# Nanobody variants against the ligand-binding domain of an AraC family regulator

The target is an AraC family transcriptional regulator ligand-binding domain-containing protein from Acinetobacter junii, represented by this sequence: MLISRLPGTYVNLLIETIEEWGISSEEVLAETHITFEDLQKKYWYVDSDVFIQLLEKSVRLTGNAAFPILMANKMKVSHYGNVGIAAMSSKNLEQALRVLEEFIGLYCSVFKLRLEIEGEKAFLYLTHMLGESESTNKFIAFLVASFANIISKLIKTESDIFFLKQKQLFIDNNFAYKFEQVTDTVCFDRELLNIHLETADEIVFKLAKKQCIRDTDKHIKSRQTKSIIRSQIIELIKISLIQKNIGQLNLSEVAKQLNMSSRTLQQPC

The starting nanobody has 115 residues: QLQLVESGGGLVQAGGSMRLSCAASRNTDTLMYGWHRQAPGKQRELVAKIIKDVTRYADSVKGRFTISRDNTKNTVYLQMNSLKVEDTAVYYCAAKQALDEWDYWGQGTQVTVSS

The two are predicted to dock like this:
Amino acid sequence: MLISRLPGTYVNLLIETIEEWGISSEEVLAETHITFEDLQKKYWYVDSDVFIQLLEKSVRLTGNAAFPILMANKMKVSHYGNVGIAAMSSKNLEQALRVLEEFIGLYCSVFKLRLEIEGEKAFLYLTHMLGESESTNKFIAFLVASFANIISKLIKTESDIFFLKQKQLFIDNNFAYKFEQVTDTVCFDRELLNIHLETADEIVFKLAKKQCIRDTDKHIKSRQTKSIIRSQIIELIKISLIQKNIGQLNLSEVAKQLNMSSRTLQQPC
Amino acid sequence: QLQLVESGGGLVQAGGSMRLSCAASRNTDTLMYGWHRQAPGKQRELVAKIIKDVTRYADSVKGRFTISRDNTKNTVYLQMNSLKVEDTAVYYCAAKQALDEWDYWGQGTQVTVSS
Repeated sequence: MLISRLPGTYVNLLIETIEEWGISSEEVLAETHITFEDLQKKYWYVDSDVFIQLLEKSVRLTGNAAFPILMANKMKVSHYGNVGIAAMSSKNLEQALRVLEEFIGLYCSVFKLRLEIEGEKAFLYLTHMLGESESTNKFIAFLVASFANIISKLIKTESDIFFLKQKQLFIDNNFAYKFEQVTDTVCFDRELLNIHLETADEIVFKLAKKQCIRDTDKHIKSRQTKSIIRSQIIELIKISLIQKNIGQLNLSEVAKQLNMSSRTLQQPC
Repeated sequence: QLQLVESGGGLVQAGGSMRLSCAASRNTDTLMYGWHRQAPGKQRELVAKIIKDVTRYADSVKGRFTISRDNTKNTVYLQMNSLKVEDTAVYYCAAKQALDEWDYWGQGTQVTVSS
């Protein structure tokens, strides 16, 4: 099965959050292949289905349906790497959100952001490729709440109002949530876009953005390599059809002929 | 619970100046503040709003009115210059979270501009 990869940072954040209930990482990570060594890596990845299962388990273990929102409150702009540095060093919130919009795919490719200004309001729309389920809804709520929290932290305000597409995710009607069954969105007064960031630094911004551009170029080259591999797989299928009349290609056998793992062939991004 | 108290209103001649103050009961630099006014028989209208160092004005007062804040005193000001008779109204201080409607309101202070 082709499964999107998520930054391992989300697992580290989940563990940090659940420890507030006195629940150990060993208990949370039981029945996964996630090791203590994985948790120590600066840059690591987890399959999306594994993370979503951890998020569900965390809600069950804590007995707290708001766990995804509490986890989102711990998200820091610096967790986004060079994209985060570029956002933090932006002159104002608008520049920060435009950088996130353009480059967040370097951090996580399973969702996209789009900033729109309509009347007196600004909207940071989130779209994703994960499908719709109750389990996915919890992860999407975490993502949207994370960007609401990031906005609040960048401009140092209490701005945590957000909209969620799915109507099933009601955590607490005392929170400042607005459930609209149209989009997953952070909505705020457009004047917040003009707030100057205290962390603004034009030199740091230029350097961090240049690195984001360079990393994007590497990403494009990597995708071109995967496209070449897909072309080679298509040629192998053609040869197999000619030689075998009708045969099911074994993904492991194809990987051997290309001198690569079957896991690499299965990852889309 | 946030409480807002306006002061500084009264009678002034056209062309004069007046400064309104809005004292907030606690440190609230994370909220948006606004001055609204309601003239007799008219609907309440936003005059100016401020969050952090960002300000916005109604067209009818732009260039004449200035909104500002003093975080050390938890106070928001409206400096009104070149006052016109049509500026006569009850002026209200209000506050809100960024997306919400104006949730917190003061009692209002009367400003009367005589010709």

Numbering runs sequentially along each chain and follows no antibody scheme. Every structure and binding outcome here is predicted, and none is measured.

The site is built from strands, loops and helical residues. The target's strands supply a hydrophobic patch of Phe123, Ile161, Phe163, Cys187 and Phe188, with Lys121 alongside. Nearby lie a loop from Lys156 to Asp160, the acidic Asp189 and Glu191, and the nonpolar Leu192 and Ile195. All three of the nanobody's CDRs take part. Each trial modifies the working design, meaning the best variant so far.

## Trial 1: Gln97 to Lys

Gln97, in the binder's CDR3, only grazes target Glu158 and Ser159. Lysine is favored by the calculation and enters the working design. Its contact with the same residues is just as faint, so the gain may come from longer-range attraction to an acidic surface.

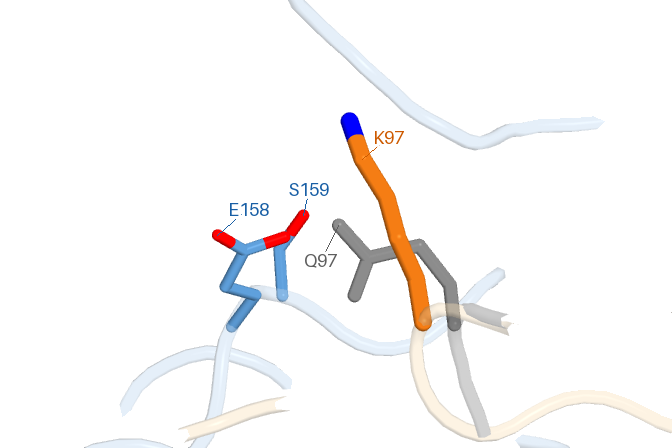
Gln97 to Lys, with the old side chain in gray, the new one in orange, and target Glu158 and Ser159 in blue. Only one of the repeated predictions is pictured each time, with dashes for its possible hydrogen bonds; the text follows the consensus of the predictions, so the two can differ.

## Trial 2: Met32 to Gly

Met32 in CDR1 rests against target Asp189. Glycine scores far below the working design and is set aside. The variant cannot be placed confidently on the target. Removing the side chain probably costs packing and may also loosen the loop.

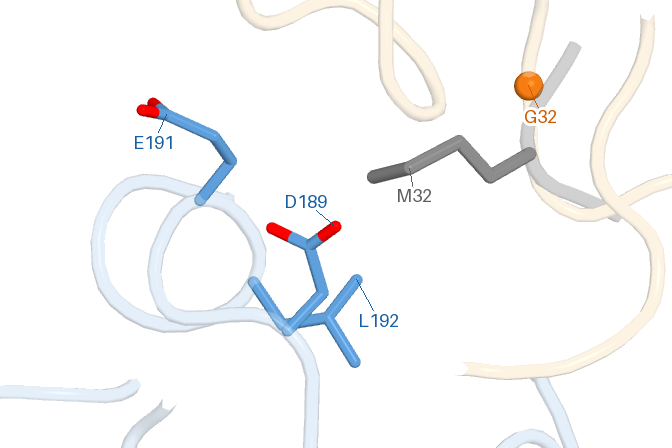
Met32 to Gly, beside target Asp189, Glu191 and Leu192.

## Trial 3: Leu99 to Pro

Leu99 in CDR3 sits on target Ile161, Cys187 and Phe188. Proline is predicted to boost binding and is carried forward. It touches the same residues, which suggests that its ring helps by restraining the backbone while preserving the hydrophobic contact.

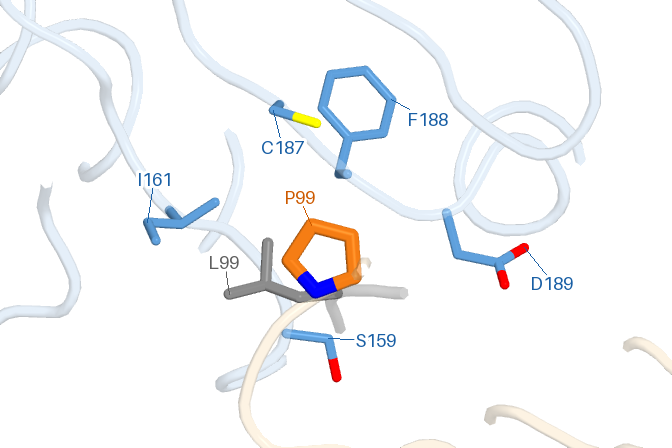
Leu99 to Pro, with target Ile161, Cys187 and Phe188.

## Trial 4: Pro99 to Thr

Threonine replaces the proline now lying against target Ile161, Cys187 and Phe188. The predicted effect is negative, and Pro99 stays. Thr99 reaches only Ile161. Binder Ala98 picks up target Leu192, but binder Thr30 loses its backbone hydrogen bond to target Glu158, and binder Ile51 leaves target Thr157. A polar, branched side chain seems to cover the patch less well and to shift the other loops.

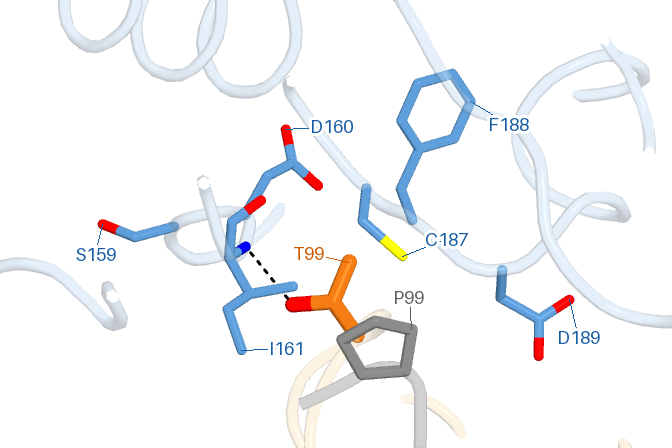
Pro99 to Thr, near target Ile161, Cys187 and Phe188.

## Trial 5: Met32 to Trp and Lys52 to Gln

Met32 contacts target Asp189. Lys52, in CDR2, lies along target Lys156 and Ile195 and hydrogen-bonds to the Lys156 backbone. The pair is strongly disfavored by the calculation and is dropped. No reliable binding geometry emerges. Tryptophan may be too bulky, or glutamine too short for the backbone bond, but this trial cannot separate them.

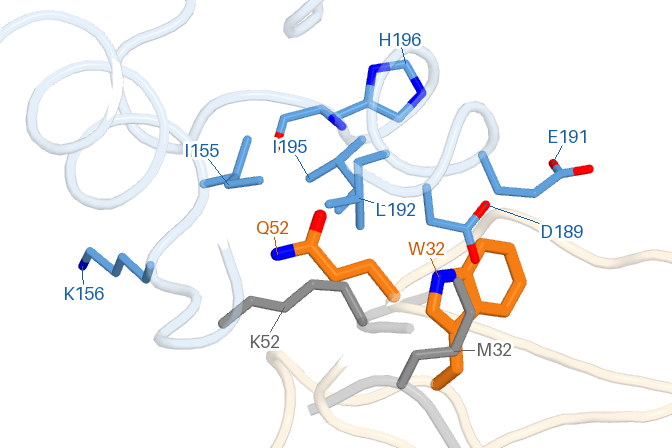
Met32 to Trp and Lys52 to Gln, with target Lys156, Asp189 and Ile195.

## Trial 6: Lys49 to Ile

Lys49 in CDR2 forms salt bridges with target Glu120 and Asp189. Isoleucine is predicted to diminish binding, so lysine remains. Ile49 and Met32 now lean on target Glu191, while binder Asp53 bonds to the backbone of target His196 and binder Ala98 meets target Ile161. These additions apparently do not make up for putting a nonpolar group among carboxylates.

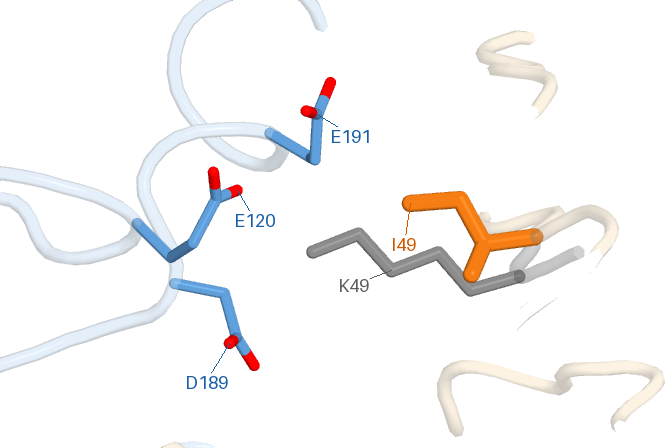
Lys49 to Ile, with target Glu120, Asp189 and Glu191.

## Trial 7: Arg56 to Asp and Pro99 to Tyr

Arg56 in CDR2 lies against target Glu191 in a salt bridge, and Pro99 covers target Ile161, Cys187 and Phe188. The variant scores far below the working design, and neither mutation is kept.

Asp56 brings negative charge close to target Glu120 and Glu191, while Tyr99 gives up Phe188 and reaches target Lys121. Binder Lys49 switches from target Asp189 to Glu191, and binder Lys96 ends up near the like charge of Lys121. Repulsion is a plausible cause, though the tyrosine's share is unknown.

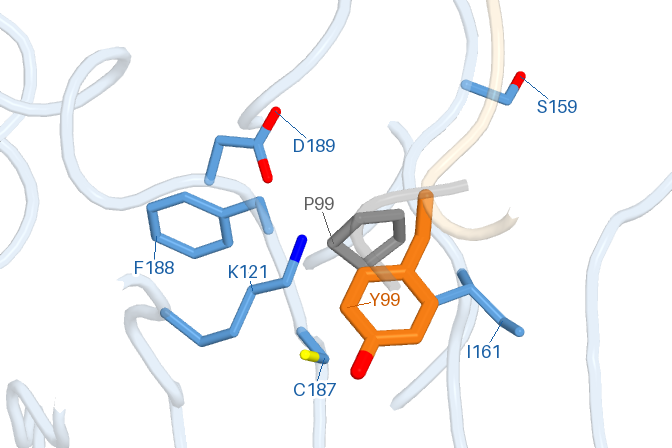
Pro99 to Tyr, with target Lys121, Ile161, Cys187 and Phe188.

## Trial 8: Val54 to Tyr

Val54 in CDR2 nestles against target Asn194 and Ile195. The predicted effect of tyrosine is strongly negative, and valine is retained. Tyr54 keeps that packing and adds hydrogen bonds to the backbone of target Asn194 and His196. Binder Lys52 gains a bond to the backbone of target Ile155 but no longer lies along Lys156. The contacts do not explain so large a drop, although the ring may disturb how CDR2 sits.

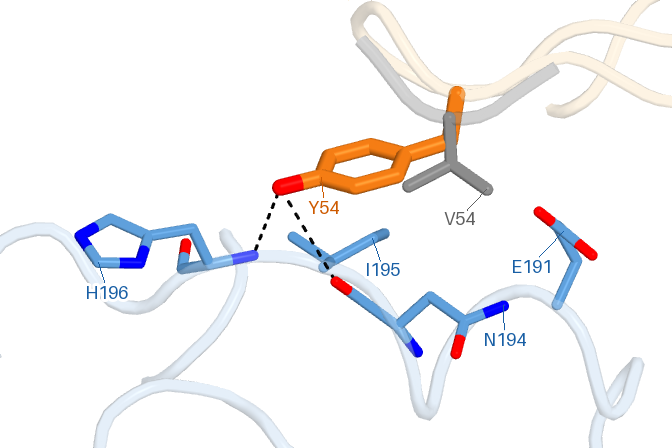
Val54 to Tyr, beside target Asn194, Ile195 and His196.

## Trial 9: Val54 to Ile and Asp100 to Ser

Val54 touches target Asn194 and Ile195, and Asp100 in CDR3 makes a salt bridge with target Lys121. Together the mutations are predicted to diminish binding sharply, and both are discarded. The complex is too uncertain to read contacts from. Extra bulk at 54, the loss of charge at 100, or both could be responsible.

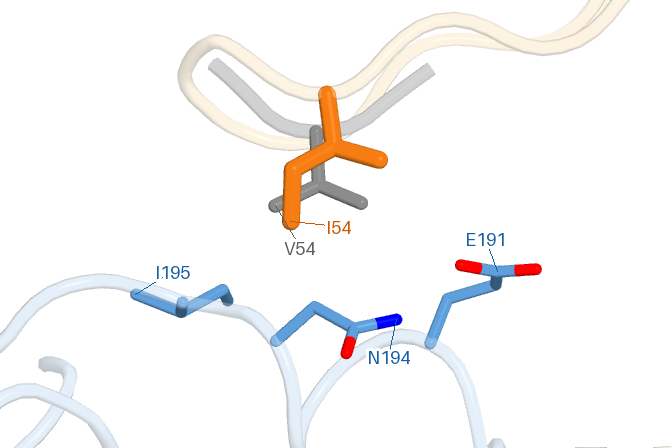
Val54 to Ile, near target Glu191, Asn194 and Ile195.

## Trial 10: Lys49 to Asn and Arg56 to Lys

Lys49 pairs with target Glu120 and Asp189, and Arg56 with target Glu191. The variant scores about level with the working design, which stays unchanged. Asn49 hydrogen-bonds to Glu191, while Lys56 rests on Glu191 and takes over the salt bridge to Glu120. Binder Met32 also meets Glu191, and binder Lys52 meets target Thr157. The acidic cluster seems to accept a different arrangement of polar and positive partners.

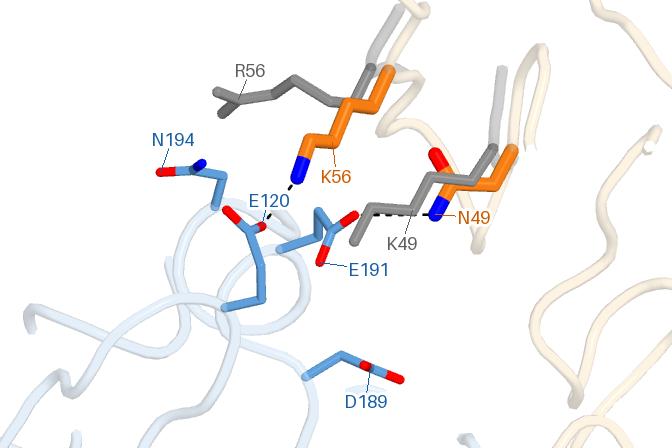
Lys49 to Asn and Arg56 to Lys, with target Glu120, Asp189 and Glu191.

## Trial 11: Pro99 to Ala and Asp100 to Trp

Pro99 contacts target Ile161, Cys187 and Phe188, while Asp100 pairs with target Lys121. This variant scores above the working design and replaces it.

Ala99 still touches Phe188 and forms a main-chain hydrogen bond with target Asp189. Trp100 gives up the salt bridge but spreads across target Lys121, Phe123, Ile161, Phe163 and Cys187. The indole probably buries more of the hydrophobic patch, and alanine offers the backbone NH that proline lacks. Neither mutation is tested alone, so the credit belongs to the pair.

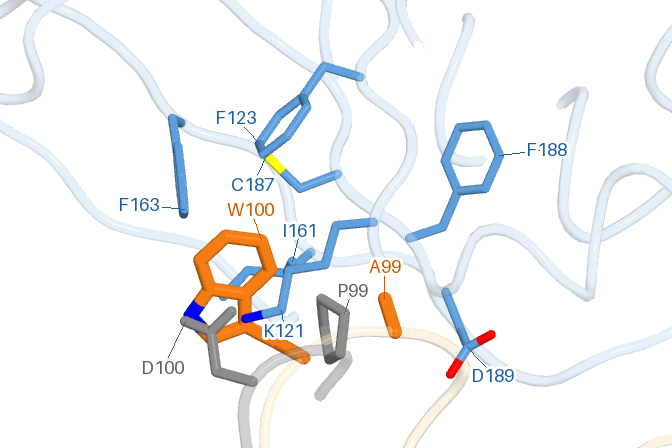
Pro99 to Ala and Asp100 to Trp, with target Lys121, Phe123, Ile161, Phe163, Cys187, Phe188 and Asp189.

## Trial 12: Arg26 to Asn

Arg26 in CDR1 forms a salt bridge with target Glu158. Asparagine is disfavored by the calculation and is not adopted. It finds no lasting partner, binder Thr30 loses its hydrogen bonds to Glu158, and Trp100 slips off target Lys121. Binder Ala98 gains contact with target Asp189 and Leu192, and Ala99 with target Ile161, but these seem not to offset the looser hold on Glu158.

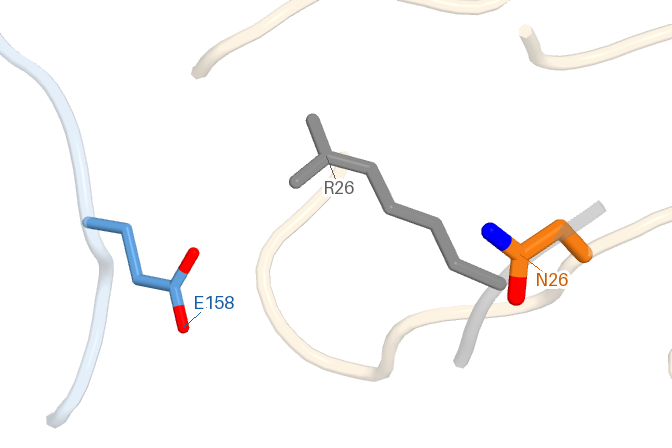
Arg26 to Asn, with target Glu158.

## Trial 13: Lys97 to Leu

Binder Lys97 only brushes target Glu158 and Ser159. The predicted effect of leucine is negative, so lysine stays. Leu97 makes equally light contact, and binder Arg56 now sits near the like charge of target Arg190. Lysine outscores both neutral residues seen here, which supports an electrostatic role.

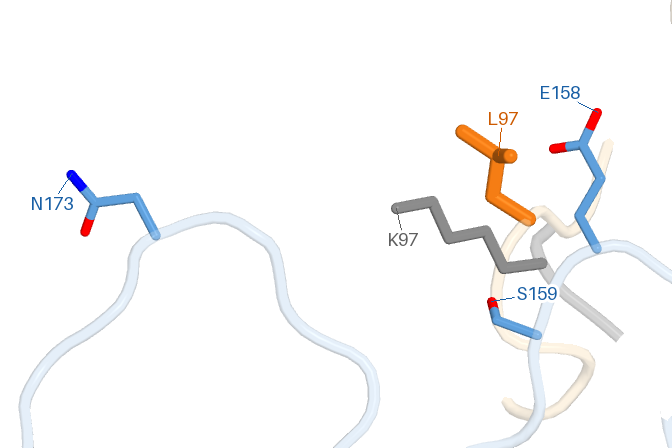
Lys97 to Leu, near target Glu158 and Ser159.

## Trial 14: Lys52 to Leu

Binder Lys52 lies against target Lys156 and Ile195 and bonds to the Lys156 backbone. Leucine is predicted to diminish binding greatly and is left out. The calculation settles on no trustworthy placement. Leucine's side chain cannot donate a hydrogen bond, so lysine's reach and amino group probably both matter.

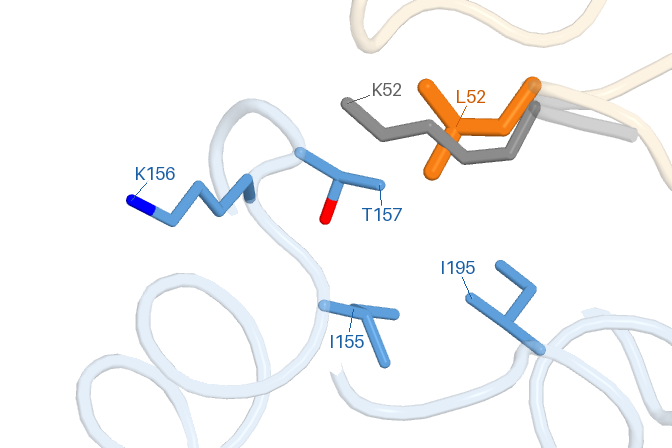
Lys52 to Leu, laid onto the earlier design's pose, with target Ile155, Lys156, Thr157 and Ile195.

## Trial 15: Arg26 to Gly

Glycine replaces the binder arginine that pairs with target Glu158. It scores below the working design, and Arg26 remains. Gly26 has no consistent contact with the target. Binder Thr30 loses a hydrogen bond to Glu158 and Trp100 leaves target Phe123, although Ala99 gains target Ile161. As with asparagine, losing the salt bridge appears to unsettle CDR1.

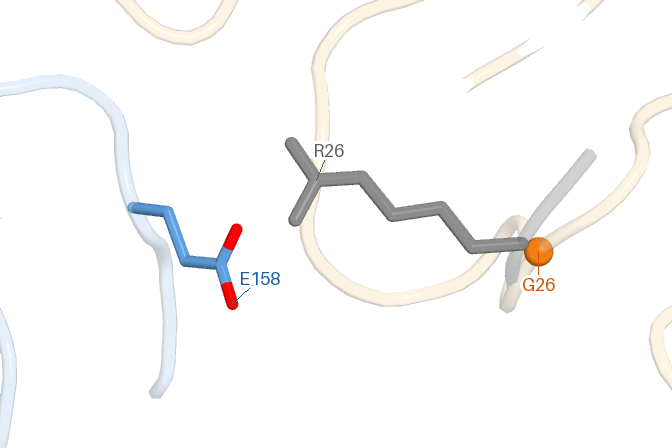
Arg26 to Gly, with target Glu158.

## The best design

The best design comes from trial 11 and differs from the start by Gln97 to Lys, Leu99 to Ala and Asp100 to Trp. It scores far above the starting nanobody, and its interface is predicted with moderate confidence.

Its sequence is: QLQLVESGGGLVQAGGSMRLSCAASRNTDTLMYGWHRQAPGKQRELVAKIIKDVTRYADSVKGRFTISRDNTKNTVYLQMNSLKVEDTAVYYCAAKKAAWEWDYWGQGTQVTVSS

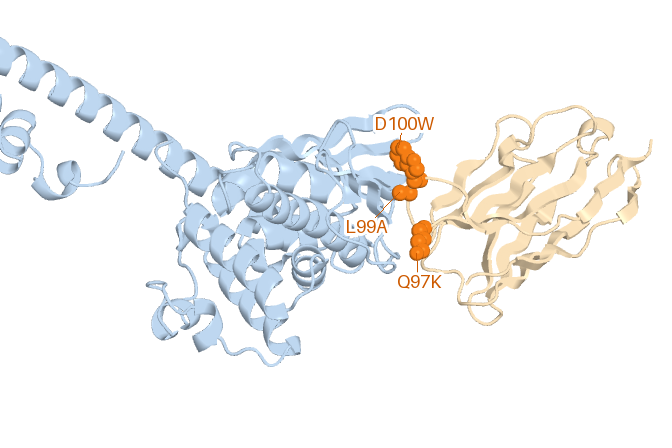
The whole final complex, with the target pale blue, the binder pale orange, and the side chains that differ from the start as orange spheres.

## What this target wants from a binder

On the target's hydrophobic strands, the predictions favor a small residue at binder position 99 together with a large aromatic at 100, as in Ala99 and Trp100. When Asp100 is present, proline is preferred to leucine or threonine at 99.

Around that patch they favor positive charge. Binder Arg26 pairs with target Glu158, with Lys97 close by, binder Lys49 and Lys96 pair with target Asp189, and binder Arg56 pairs with target Glu191. Asn49 combined with Lys56 is a comparable alternative. The predictions also favor keeping the binder's Met32 for packing, Lys52 for its reach to the target backbone, and a compact Val54 against target Asn194 and Ile195.

They argue against glycine at 32, tyrosine at 54, short neutral residues at 26, and aliphatic replacements for the lysines at 49, 52 and 97. An acid at 56 is also suspect, though it is tested only alongside another mutation. Added contacts are a poor guide by themselves, since several variants gain them and still score lower.